Researcher: The target is the putative monooxygenase YdhR: MKTLLQVDFPFDGPFGQEMANAMKDLAESIAKEPGLIWKVWTENPATNEAGGIYLFEDSDSADKYLEMHTARLKSFGVPAVNAKVFKVNEALTKIDHGPV

The starting minibinder is: SLGGRETRLLREYLRTYREILENVDEIEPPLYRTAIRIFASQLEASVERAAAHEGGFTEEIRRRHLALIREMRENPRDPARALRLVRRMLRLV

Co-folded model of the target and the binder:
Amino acid sequence: MKTLLQVDFPFDGPFGQEMANAMKDLAESIAKEPGLIWKVWTENPATNEAGGIYLFEDSDSADKYLEMHTARLKSFGVPAVNAKVFKVNEALTKIDHGPV
Amino acid sequence: SLGGRETRLLREYLRTYREILENVDEIEPPLYRTAIRIFASQLEASVERAAAHEGGFTEEIRRRHLALIREMRENPRDPARALRLVRRMLRLV
Repeated sequence: MKTLLQVDFPFDGPFGQEMANAMKDLAESIAKEPGLIWKVWTENPATNEAGGIYLFEDSDSADKYLEMHTARLKSFGVPAVNAKVFKVNEALTKIDHGPV
Repeated sequence: SLGGRETRLLREYLRTYREILENVDEIEPPLYRTAIRIFASQLEASVERAAAHEGGFTEEIRRRHLALIREMRENPRDPARALRLVRRMLRLV
């Protein structure tokens, strides 16, 4: 079943284009992640948070990624990672034009 | 110790980044370049906060840190240099 992963963490920057420049290599690595369908990169400079919303083909791919990525974010100096894993309600999502 | 909240936070960032860089083999290449770029950005913001809020964090100290941070940012493929630069910044605070 398609699985949605929500990630957020404290992050003091960079944001915007500076984030895109700094994170280009990471984004390219993530694009090759097994089971990943898509990622939306999220940021909130007003609250000093960053994160991502991911759609995976299955929960095993999402869980493997989350374990690895949590460790990777800590190697970038991120102090803590908040994450939640959800099944997608495809019937409701399709009514609202979600790309599932 | 001498130093306000922002200087203590800068010191904590530097200690964290030192530990990460001492274990750089745990970072997937080329992603240690991403880490170094993030560290430089975070340290610059932290230095600017300390300089803005704490009189003991002098303009000379600010300039010294910013020069080291610039060198780190300009050499993202050299984690050994990044580690030396972080260690030098720790000695300044």

Modeller: Every structure and binding outcome here comes from prediction, not measurement.

Researcher: Is binding lost with the binder swaps I20V and P30Q?

Modeller: Yes, predicted binding declines. I20, in helix 1, rests on target S75, while P30, in the loop, only grazes target D25. The mutant has no reliable pose, and neither swap can be blamed alone. The starting design remains the parent, the best so far, on which each mutant is built.

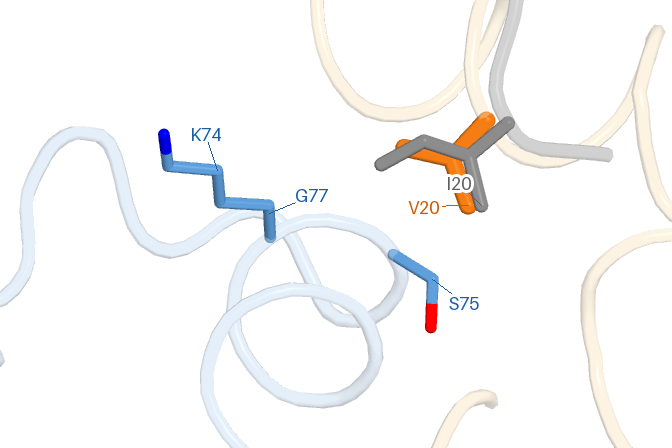
I20V near target K74, S75 and G77, with the old side chain gray, the new one orange and target residues blue. In every panel, a dashed line is a polar contact in that particular model; the text goes by what most predictions agree on, which may be fewer bonds.

Researcher: How does Q42Y compare with the parent in affinity?

Modeller: It is predicted to fall short. Q42, in helix 2, lies against target D12 and hydrogen-bonds to the backbone of target G13. A bulky ring may not reproduce that bond, though its placement is uncertain.

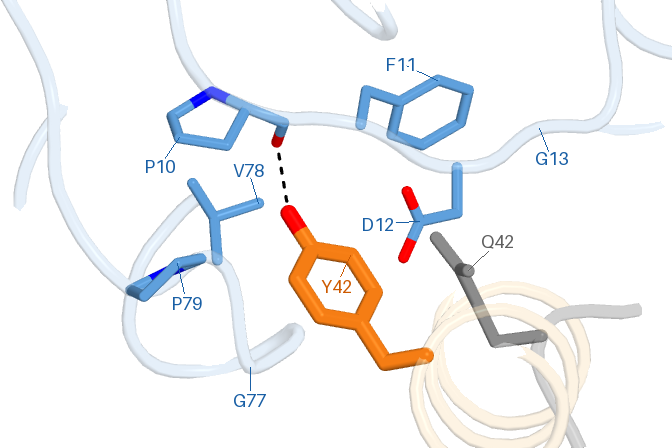
Q42Y with target F11, D12, G13 and V78.

Researcher: What does I20T do to affinity?

Modeller: It reduces predicted affinity. No dependable pose emerges, but threonine is smaller and more polar than isoleucine, so it probably covers target S75 less well.

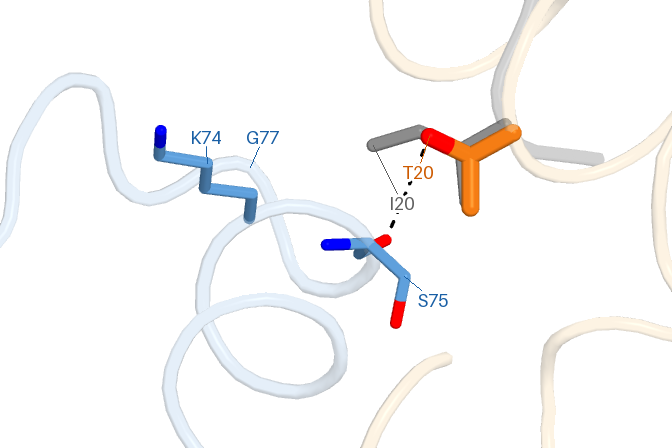
I20T with target K74, S75 and G77.

Researcher: Is binding impaired by I38M?

Modeller: Yes, modelled binding is impaired. I38, in helix 2, sits against a hydrophobic patch of target F11, M23 and F76. Methionine is also hydrophobic, which suggests that isoleucine's branched shape matters, although the new contacts are unresolved.

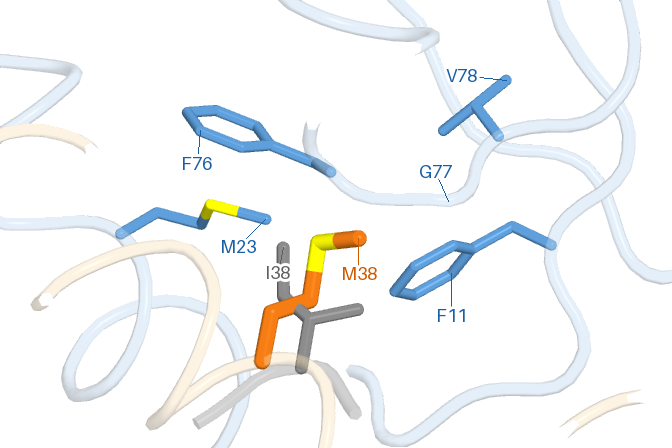
I38M with target F11, M23 and F76.

Researcher: Is binding lost with L31S and S41R?

Modeller: Yes, computed binding declines. L31, in the loop, nestles against target D25, L26, R72 and F76. S41, in helix 2, touches target P14 and hydrogen-bonds to target E18. Lost leucine packing or crowding by arginine could be responsible, but the swaps come together and the mutant cannot be placed reliably.

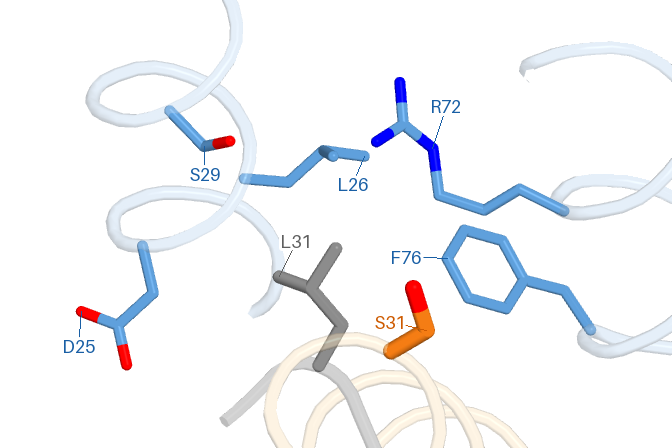
L31S with target D25, L26, R72 and F76.

Researcher: How does S41V compare with the parent?

Modeller: Its predicted affinity falls short. The bound arrangement is unclear, but valine lacks the hydroxyl that serine offers target E18, which may explain the drop.

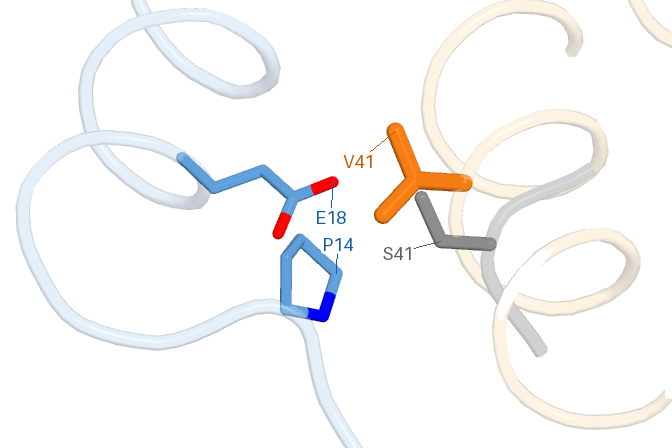
S41V with target P14 and E18.

Researcher: What does Q42M do to affinity?

Modeller: It lowers expected affinity. Methionine has roughly glutamine's reach but no amide for the backbone of target G13. That suggests the hydrogen bond is useful in this parent, though there is no trustworthy pose to check.

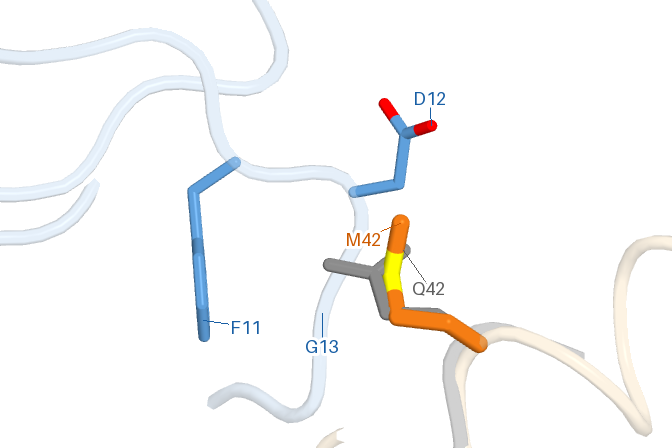
Q42M with target F11, D12 and G13.

Researcher: Is binding impaired by P30Y with T34N?

Modeller: Yes, predicted binding is severely impaired. P30 only brushes target D25, while T34, in helix 2, leans on target F76. Asparagine may suit that ring poorly, or tyrosine may disturb the binder's loop. The new contacts are uncertain, and the effects cannot be separated.

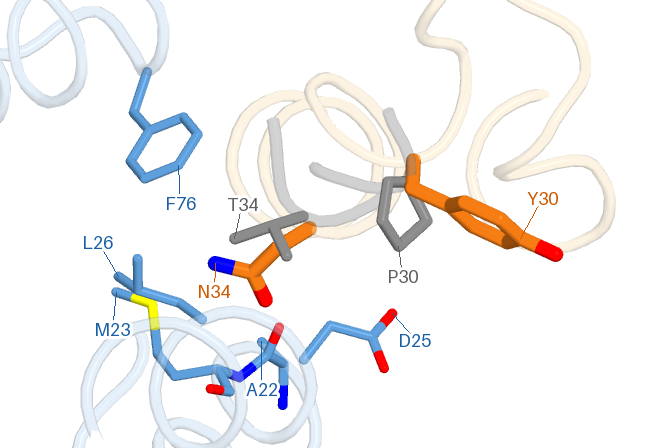
T34N and P30Y, laid onto the parent's pose, with target A22, D25 and F76.

Researcher: Is binding lost with S41Q?

Modeller: Yes, modelled binding declines sharply, leaving no clear pose. Every mutant with a larger residue here fares worse, so space beside target P14 and E18 may be tight.

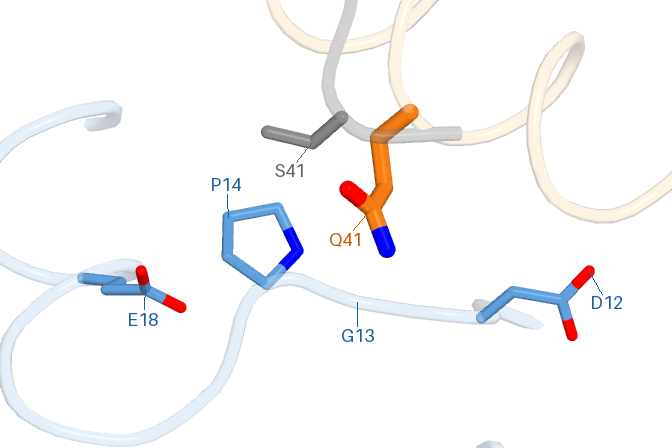
S41Q with target G13, P14 and E18.

Researcher: How does F39Q compare with the parent?

Modeller: It falls short in predicted affinity. F39, in helix 2, meets target F76. A polar amide is probably a poorer partner for that ring, though where it would sit is unknown.

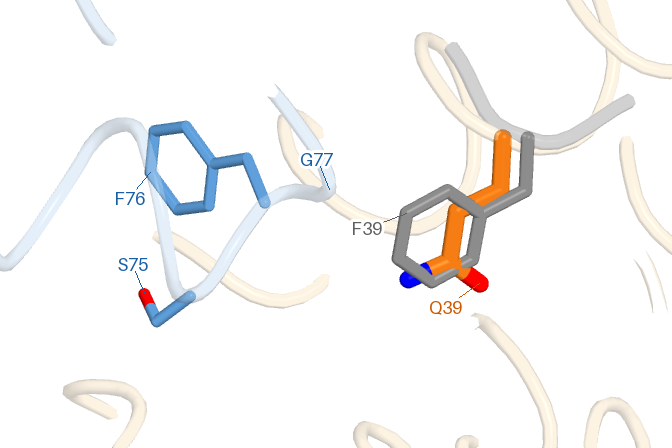
F39Q with target S75, F76 and G77.

Researcher: What does R49Q do to affinity?

Modeller: It leaves predicted affinity about the same. Neither side chain at this helix 2 position holds a steady target contact. Binder L31 loses its packing against target D25 and F76 without evident cost. The starting design stays the parent.

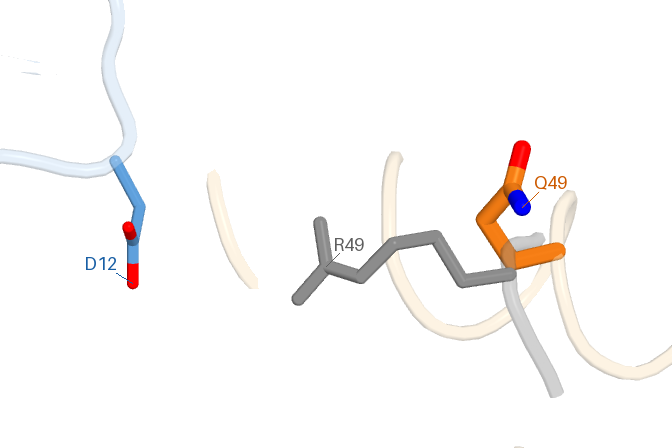
R49Q with target D12.

Researcher: Is binding impaired by Y13R?

Modeller: Not at all; predicted binding is enhanced. Y13, in helix 1, hydrogen-bonds to target D12, and arginine makes a salt bridge there instead. Pairing opposite charges seems to outweigh a lost contact between binder I27 and target S75. This mutant becomes the parent.

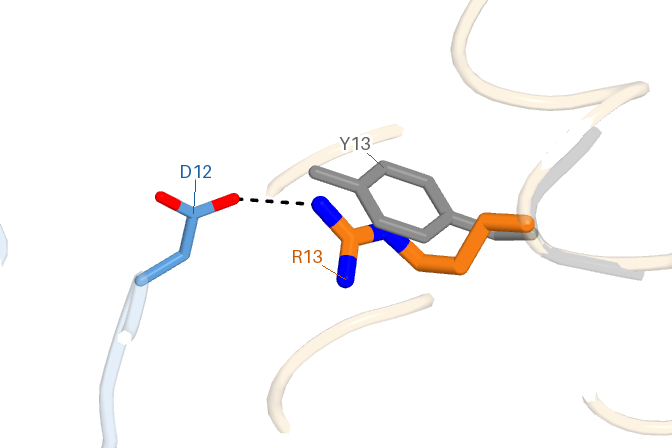
Y13R with target D12.

Researcher: Is binding lost with R37L?

Modeller: No, there is a large predicted gain. Both side chains reach from helix 2 to target A22, but leucine probably suits that small nonpolar residue better than a long, charged arginine does. Binder R33 also gains packing against target N21, with hydrogen bonds to its side chain and backbone. The new parent carries Y13R and R37L.

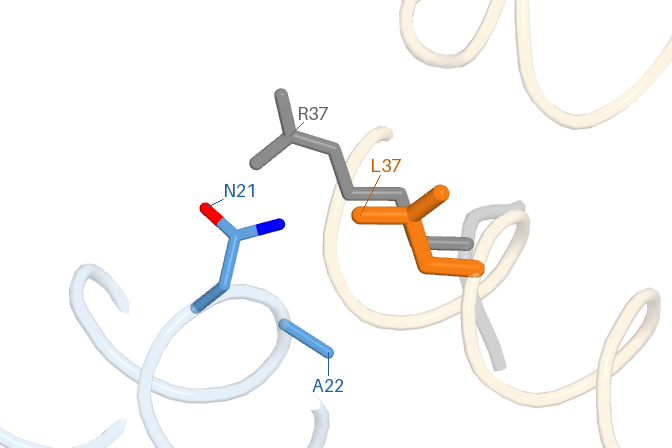
R37L with target N21 and A22.

Researcher: How does A35R compare with that parent?

Modeller: Its computed affinity falls short. A35, in helix 2, touches target F76. Arginine keeps that contact and adds a hydrogen bond to target S75, but binder L31 and T34 lose target F76, and binder S41 loses target P14. The extra bulk may push the surfaces apart, and alanine stays.

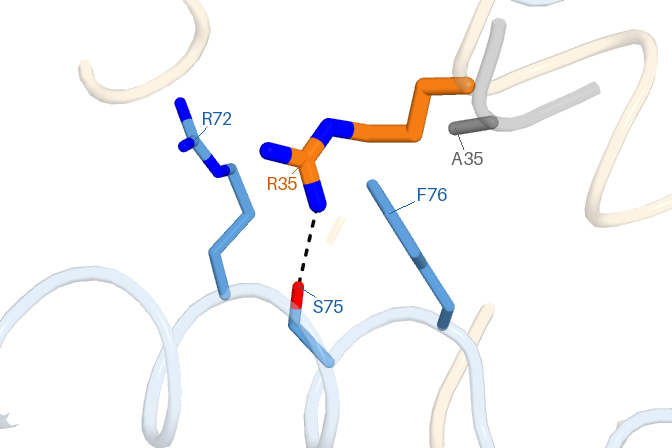
A35R with target R72, S75 and F76.

Researcher: What do P30H and F39M together do to affinity?

Modeller: They raise predicted affinity. Where proline skims target D25, histidine hydrogen-bonds to target S29. Methionine only grazes target S75 and F76, whereas phenylalanine packs against F76. Packing is also lost between binder R33 and target N21, and between binder S41 and target P14. The new hydrogen bond may compensate, but neither swap is tested alone. Both join the parent.

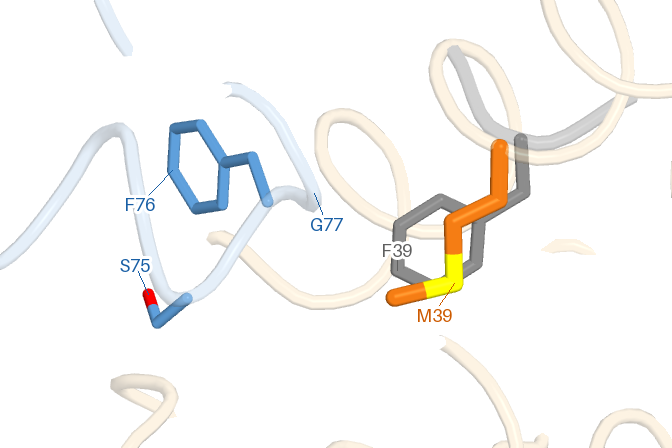
F39M with target S75, F76 and G77.

Researcher: Is binding impaired by Q42Y in this parent?

Modeller: No, predicted binding is preserved. Glutamine touches target F11 and D12 and hydrogen-bonds to the target backbone at D12 and G13. Tyrosine bonds to the backbone of target P10 instead and spreads over target P10, F11, D12, G77, V78 and P79. Binder Y17 and S41 gain hydrogen bonds to the target backbone at G77 and G13, respectively, and binder M39 settles onto target F76. However, binder R13 loses its salt bridge to target D12. The gains and losses seem to cancel, so Q42 stays. The same swap hurts the starting design, so its effect appears to depend on the other residues present.

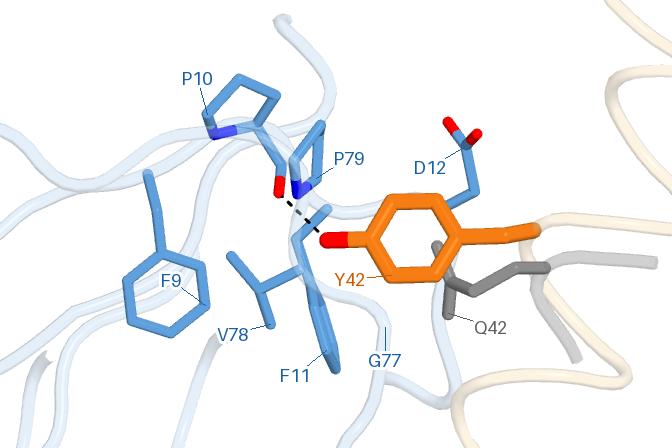
Q42Y with target P10, F11, D12, G77, V78 and P79.

Researcher: Which design is best overall?

Modeller: The one carrying Y13R, P30H, R37L and F39M, predicted to bind far better than the start, with a confidently modelled interface: SLGGRETRLLRERLRTYREILENVDEIEPHLYRTAILIMASQLEASVERAAAHEGGFTEEIRRRHLALIREMRENPRDPARALRLVRRMLRLV

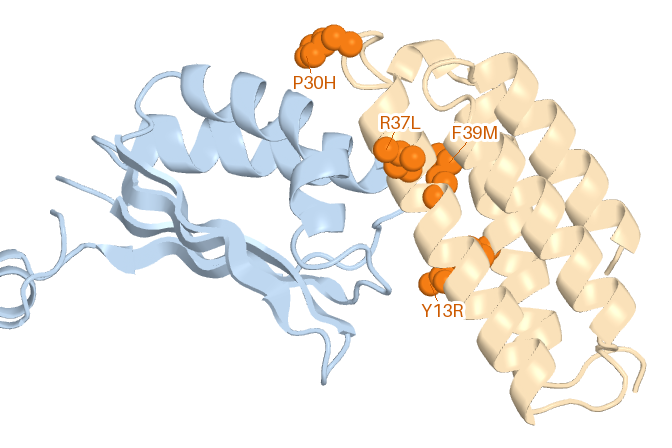
The final complex, with the target pale blue, the binder pale orange and side chains that differ from the start as orange spheres.

Researcher: What does this target want from a binder?

Modeller: The predictions favor a largely nonpolar center. Branched binder I38 meets target F11, M23 and F76, while binder L31, T34 and small A35 also gather around target F76. Leucine at binder position 37 suits target A22, and isoleucine at 20 suits target S75.

Around that center, they favor matched polar partners. Binder R13 pairs with target D12, as does binder R49 in the final design, although replacing R49 in the start makes little difference. Binder Q42 hydrogen-bonds to the target backbone, and binder R33 to target N21. Binder H30 reaches target S29, but its benefit is seen only alongside binder M39.

On the binder, they disfavor larger side chains at 41, arginine at 35, methionine at 38, and polar replacements such as threonine at 20 or glutamine at 39. Glutamine is the safer choice at 42, where methionine hurts and tolerance of tyrosine depends on the parent.